Side-chain choices for a minibinder against a Rieske domain-containing protein

How can a small protein grip a surface that mixes exposed backbone, which needs hydrogen-bond partners, with nonpolar side chains, which need cover? This site on a Rieske domain-containing protein from Bacillaceae poses that problem to an 89-residue minibinder, which meets it mainly with helix 1 and strand 5. All structures and outcomes here are computed, not measured.

Target sequence: MPVQAVKINLGKVRDFTKGTGTKVDLLKLSIAVFRLSDGTFRAIHNRCPRGEELVNGVVLKEYLFCEYHDCEIHLSNGKVEAGNEVVETFLVEVDKGFVYLTLE

Starting binder: EVYVFAPAEMPELYELLRQIFRLLGLPLRFIDAPLPKSAEEAARKAREFVKEHGKFAAYLPNDGIEGNVVTIYLADENGNIIQIYVEHN

Folding the sequences together gives this model.
């Protein structure tokens, strides 16, 4: 009986502040979850290719900017503007007031 | 390594749990034990195991296995509970 998807409950929508990132540690996986100003969610691996944490970056629309540098990441697809590198993204959904992360 | 507590007389559950933890990227070790009756008991037992042994623990409540859905309560090293919902065919 094959497993189709694994969904992890990340907590209540109200615990995620708009315009900011929240770090979610899932054992050895570190995920940065951003709630955009329009209330939608994005989730990426919490490390850029240079090893810096991404969760405290500045969020503008669908873009994440590293705190002090020109690291610009598109939150929907994980593409790093200044390079060919991609940060892993994760499907995030809201259901009945809770935020769920899907792993496949 | 995560210690996964489930009854050995439920081999289809063991196989399902192997698939789940493979997808999570977490090595598992089974411990033969009855399922907790409730989500609250599952979470409490997972926290107690981690506090006592310093190892990650997962329990499945009896009422969290319905049809094609399995619910798992996993305690991390700090005692935080991660709730995992799995849908299978």
């Amino acid at each position: 009986m094959p497993v189709q998807a694994v969904k992890i409950n990340l907590g209540k929508v109200r615990d995620f502040t708009k315009g900011t990132g929240t770090k979610v540690d899932l054992l050895k996986l570190s995920i940065a979850v951003f709630r955009l100003s329009d209330g939608t969610f994005r989730a990426i691996h919490n490390r850029c290719p240079r090893g810096e944490e991404l969760v405290n970056g500045v969020v503008l629309k669908e873009y994440l900017f590293c705190e002090y540098h020109d690291c610009e990441i598109h939150l929907s697809n994980g593409k790093v503007e200044a390079g060919n590198e991609v940060v892993e993204t994760f499907l995030v959904e809201v259901d009945k007031g809770f935020v769920y992360l899907t792993l496949e | 390594e995560v210690y996964v507590f489930a009854p050995a007389e439920m081999p289809e559950l063991y196989e399902l749990l192997r698939q789940i933890f493979r997808l999570l990227g977490l090595p598992l070790r089974f411990i033969d034990a009855p399922l907790p009756k409730s989500a609250e008991e599952a979470a409490r037992k997972a926290r107690e195991f981690v506090k006592e042994h310093g190892k990650f623990a997962a329990y499945l409540p009896n009422d969290g296995i319905e049809g094609n859905v399995v619910t798992i309560y996993l305690a991390d090293e700090n005692g935080n509970i991660i709730q995992i919902y799995v849908e299978h065919n």

Each step makes one replacement in the parent sequence, the best design up to that point.

Step 1. Binder Q19, in helix 1, hydrogen-bonds to the backbone of target M1 and V3 and rests against V3. Is Q to R at position 19 good or bad for binding? Result: Bad, by prediction. No reliable pose emerges, so the new contacts are unknown. Arginine may be too long to reproduce the amide's backbone bonds.

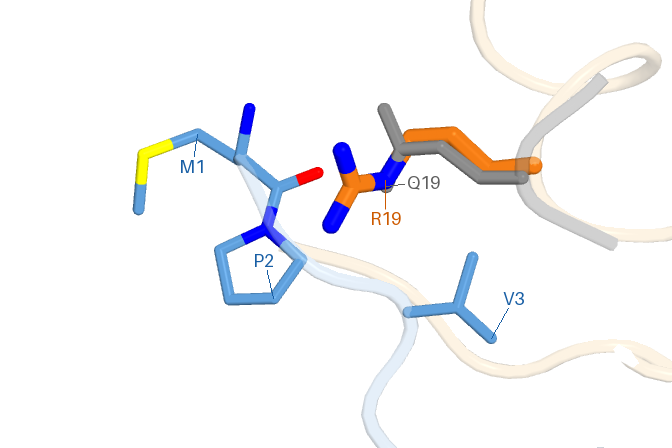
Q to R at position 19, with the old side chain gray, the new one orange, and target M1, P2 and V3 blue. Each close-up shows one of several predicted models, with close polar atoms joined by dashes; the text counts only contacts that most of the models share.

Step 2. The binder's terminal N89 grazes target M1, P2 and Q4. With N to H at position 89, would binding get stronger? Result: No, predicted binding stays about the same, and N89 remains. Histidine brushes the same residues, probably too lightly to matter.

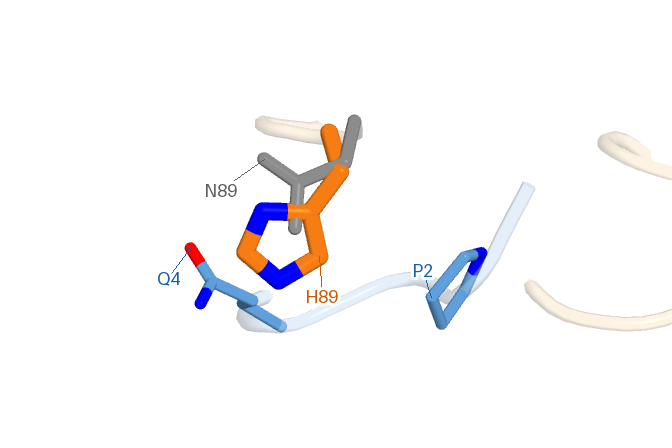
N to H at position 89, beside target P2 and Q4.

Step 3. Binder Y85, in strand 5, pairs its backbone with target K7 and leans on target Y100. Is Y to L at position 85 likely to reinforce the interaction? Result: Yes, the predicted gain is large, and L85 joins the parent sequence. Leucine keeps the K7 bond but leaves Y100. Binder L16 now meets target M1, while binder G25 and E87 gain backbone hydrogen bonds to target K28 and A5, respectively. A smaller side chain may let the chains settle together more closely.

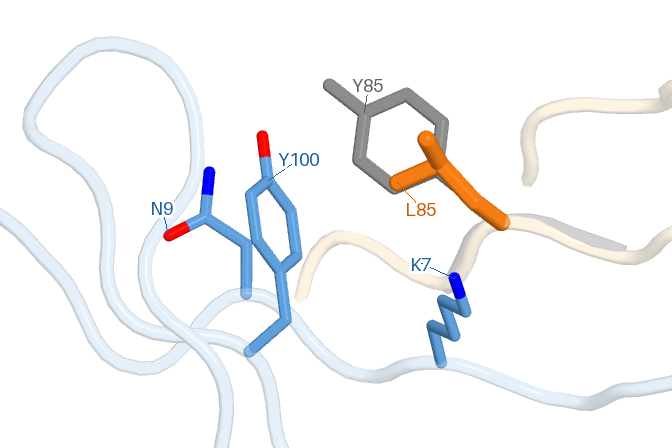
Y to L at position 85, beside target K7, N9 and Y100.

Step 4. Binder E12, in helix 1, only just reaches target M1. Does E to Q at position 12 undermine what the parent sequence does well? Result: No, it keeps pace in the prediction, and E12 stays. Glutamine is equally peripheral, suggesting that the charge matters little here.

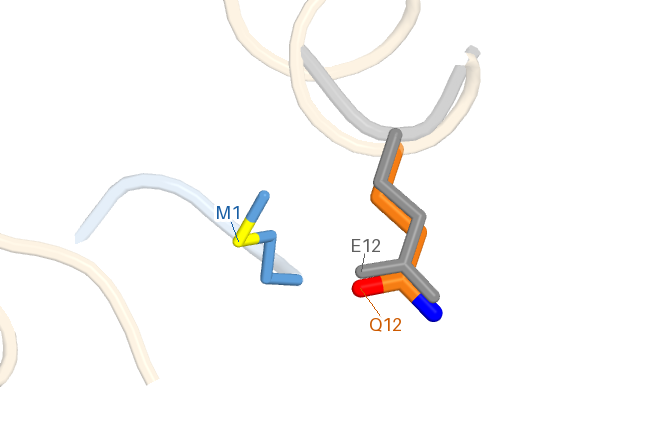
E to Q at position 12, near target M1.

Step 5. Binder Q83, in strand 5, lies against target N9 and hydrogen-bonds to it through backbone and side chain. What would you expect from Q to T at position 83? Result: Expect weaker binding. Threonine retains only the backbone pairing, although binder L85 gains contact with target Y100. It is probably too short to supply the side-chain bond.

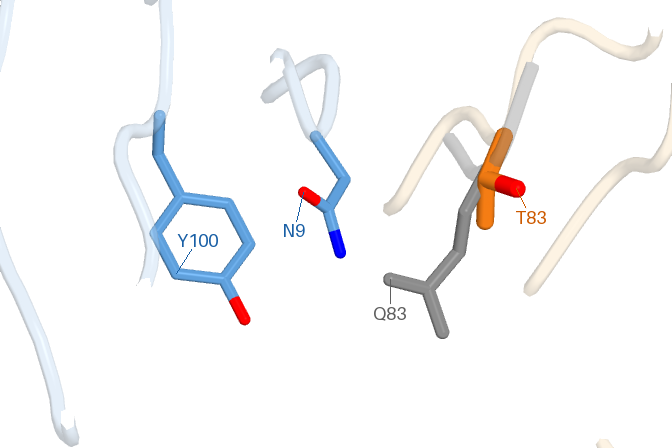
Q to T at position 83, beside target N9 and Y100.

Step 6. Binder L74, in strand 4, nestles against L27 in a target loop. How does L to E at position 74 affect complex formation? Result: Complex formation is predicted to be strongly disfavoured. Glutamate still meets L27, but binder G25 loses its bond to target K28. The likely cost is stripping water from a carboxylate beside a leucine that offers it no polar partner.

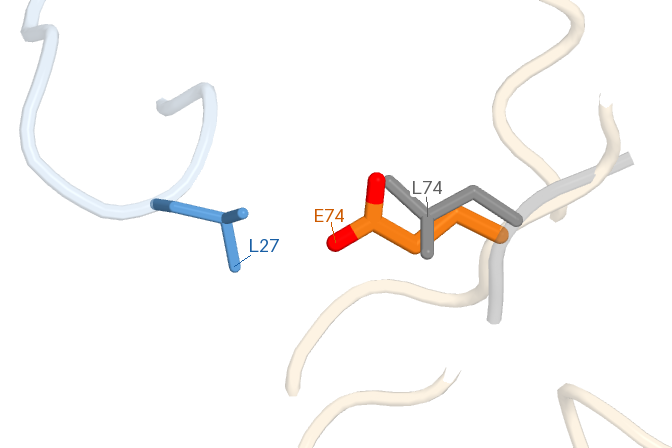
L to E at position 74, beside target L27.

Step 7. F56, in a binder loop, also presses on target L27. Is F to M at position 56 good or bad for binding? Result: Good, by prediction, and M56 is carried forward. Methionine scarcely contacts L27, but binder L23, I82 and L85 gain packing against target V6, L27 and Y100, respectively. Exchanging a rigid ring for a flexible chain may give these residues room to engage.

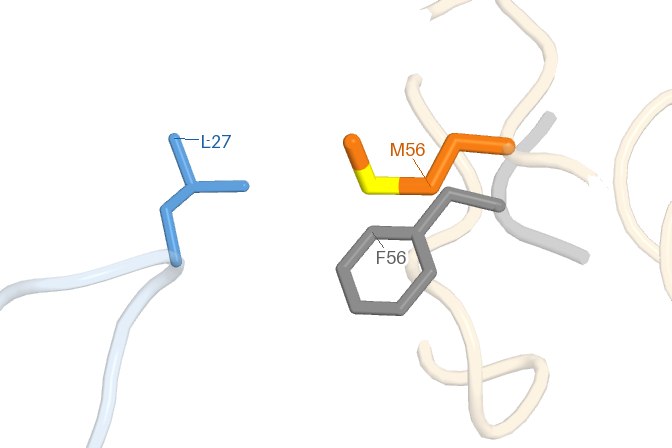
F to M at position 56, near target L27.

Step 8. Binder Q83 still holds target N9 through packing and hydrogen bonds. If the binder carried Q to E at position 83, would binding strengthen? Result: No, modelled binding is about the same, so Q83 stays. Glutamate preserves all those contacts, probably because it has glutamine's reach and can still accept a hydrogen bond.

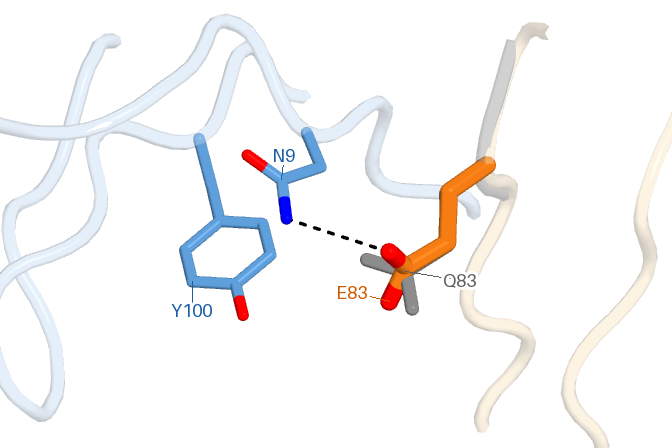
Q to E at position 83, beside target N9 and Y100.

Step 9. Binder L24, in helix 1, skims target L27 and L103. Is the interaction likely to be reinforced by L to Y at position 24? Result: No, it is predicted to be undermined. Tyrosine settles against L27, and binder I84 reaches target I8. However, binder L23, I82 and E87 lose their packing against target V6, L27 and A5, respectively. Accommodating this particular ring seems to cost more than it returns.

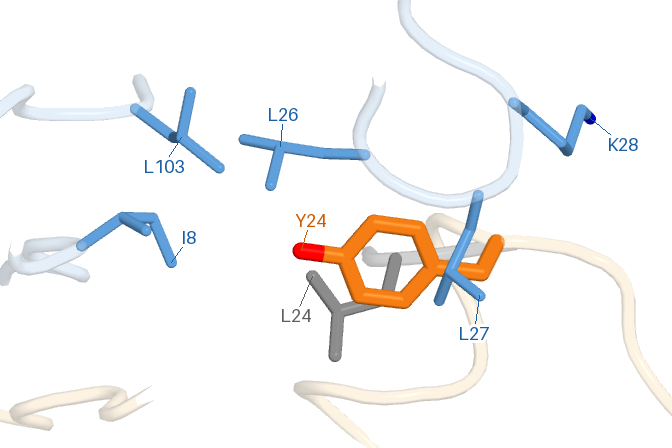
L to Y at position 24, with the old binder laid onto the new pose, among target I8, L26, L27, K28 and L103.

Step 10. Binder Q83 offers target N9 both a packing surface and a polar tip. Does Q to I at position 83 undermine the parent sequence's hold? Result: Yes, computed binding weakens. Isoleucine keeps the packing and backbone pairing but cannot form the side-chain hydrogen bond. Binder L16, L23 and L74 also lose packing against target M1, V6 and L27, respectively. Taken with threonine and glutamate, this suggests that the polar bond to N9 matters.

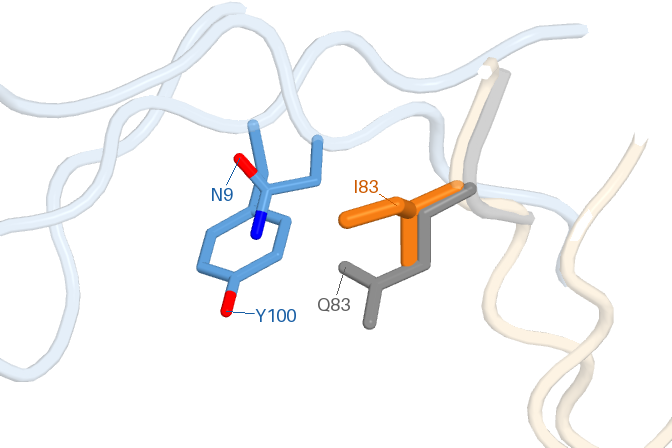
Q to I at position 83, beside target N9 and Y100.

Step 11. Binder L85 pairs with the backbone of target K7 and now touches target Y100. What would you expect from L to P at position 85? Result: Expect much weaker binding. The variant has no dependable pose to inspect. Proline lacks a backbone NH and restricts the chain's shape, so it probably disrupts the strand pairing.

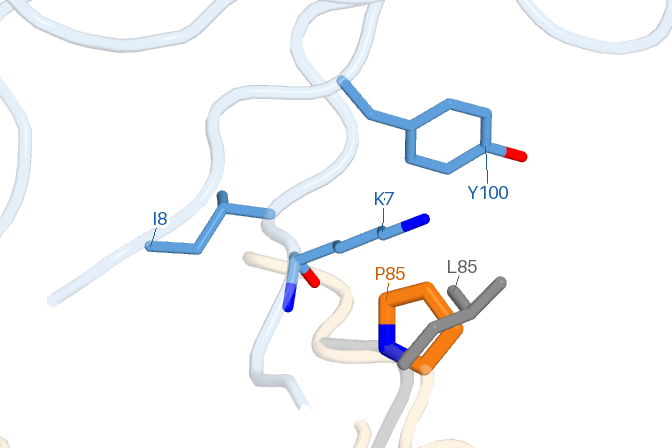
L to P at position 85, with the variant laid onto the earlier design's pose, beside target K7, I8 and Y100.

Step 12. Binder H88, in strand 5, sits against target M1. What does H to R at position 88 do to complex formation? Result: It is predicted to disfavour it. Arginine merely brushes target M1, P2 and Q4. Binder L16 loses its packing against M1, and binder Q19 loses its bonds to the backbone of target M1 and V3. The compact histidine ring may help position the target's N-terminus for helix 1.

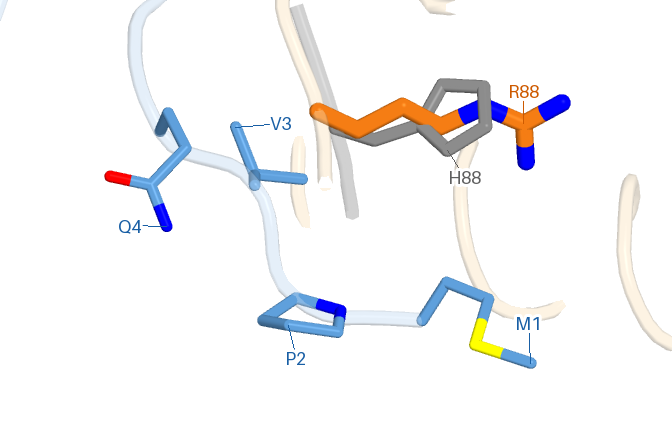
H to R at position 88, beside target M1, P2, V3 and Q4.

Step 13. In the current parent sequence, I20 of helix 1 makes only glancing contact with target V3. Is I to V at position 20 good or bad for binding? Result: Good, in the prediction, and V20 is kept. Valine fits against target V6, which plausibly gives this position a closer nonpolar partner.

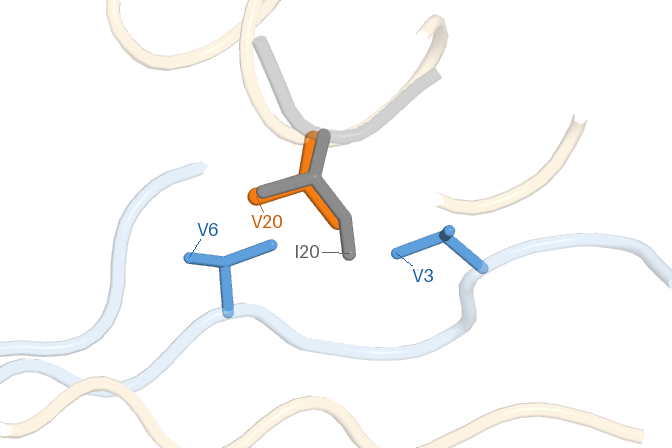
I to V at position 20, beside target V3 and V6.

Step 14. Binder V20 now rests on target V6. Would V to L at position 20 make binding stronger? Result: No, predicted binding stays about level, and V20 remains. Leucine also meets V6, and binder L24 gains contact with target L27. Reaching V6 appears to count for more than exact size.

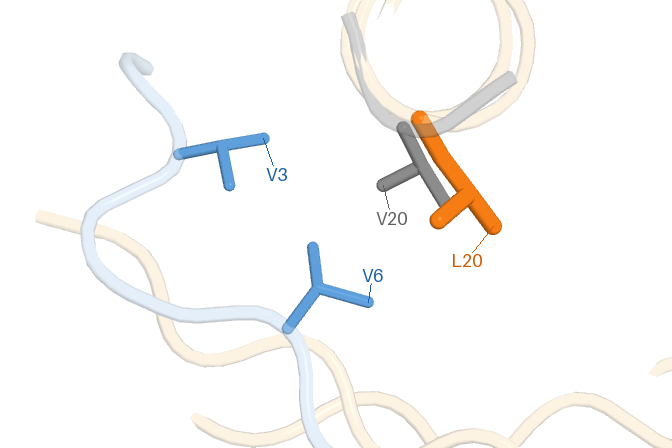
V to L at position 20, beside target V3 and V6.

Step 15. Binder L85 still bonds to the backbone of target K7 and lies against target Y100. Is L to I at position 85 likely to reinforce the interaction? Result: No, the modelled interaction is left much as it is, and L85 stays. Isoleucine preserves those contacts, probably because it matches leucine's size and suits a strand.

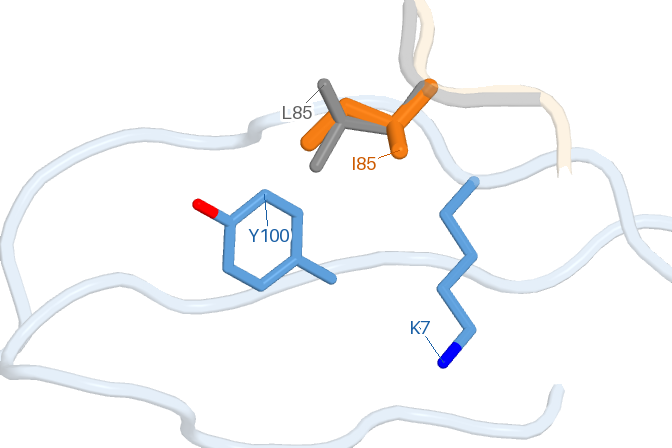
L to I at position 85, beside target K7 and Y100.

Step 16. Binder L24 now sits against target L103. Does L to W at position 24 undermine what the parent sequence does well? Result: No, it is predicted to keep pace, and L24 is retained. Tryptophan spreads across target I8, L27, K28, L29 and L103, hydrogen-bonds to the backbone of target L26, and bonds to K28 through its own backbone. Binder I82 trades target L27 for I8, which binder I84 also reaches. The contacts do not explain why this broader footprint brings no gain.

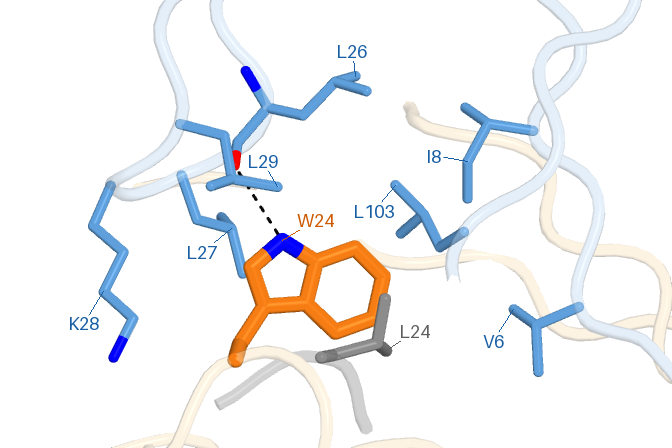
L to W at position 24, among target V6, I8, L26, L27, K28, L29 and L103.

The best design in the series combines I to V at position 20, F to M at position 56 and Y to L at position 85. It ranks far above the start in predicted binding, and its interface is modelled with confidence.

Final binder: EVYVFAPAEMPELYELLRQVFRLLGLPLRFIDAPLPKSAEEAARKAREFVKEHGKMAAYLPNDGIEGNVVTIYLADENGNIIQILVEHN

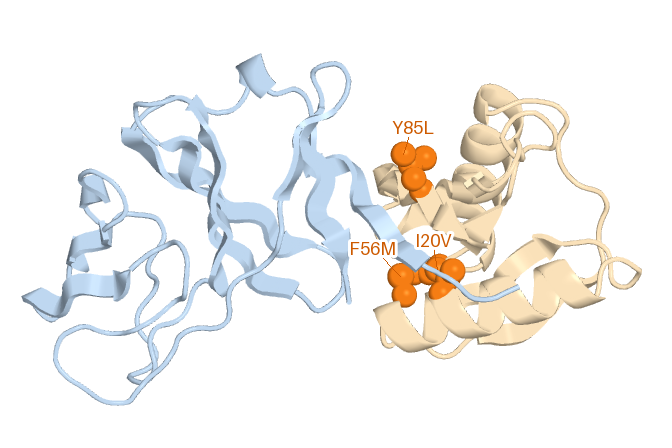
The final complex, with the target pale blue, the binder pale orange, and side chains that differ from the start as orange spheres.

What does this target want from a binder? The predictions favour a strand that pairs with the target's backbone through binder positions 83, 85 and 87. Position 83 does best with glutamine or glutamate, which hydrogen-bond to target N9, and worse with threonine or isoleucine. Position 85 prefers leucine or isoleucine, with tyrosine and proline to be avoided.

Beside that strand, the predictions favour nonpolar cover for target V6, L27 and L103: valine or leucine at binder position 20, leucine over glutamate at 74, and leucine or tryptophan over tyrosine at 24. Nearby, methionine is preferred to phenylalanine at 56. At the target's N-terminus, they favour binder Q19 for backbone hydrogen bonds and H88 for packing, with arginine best avoided at both positions.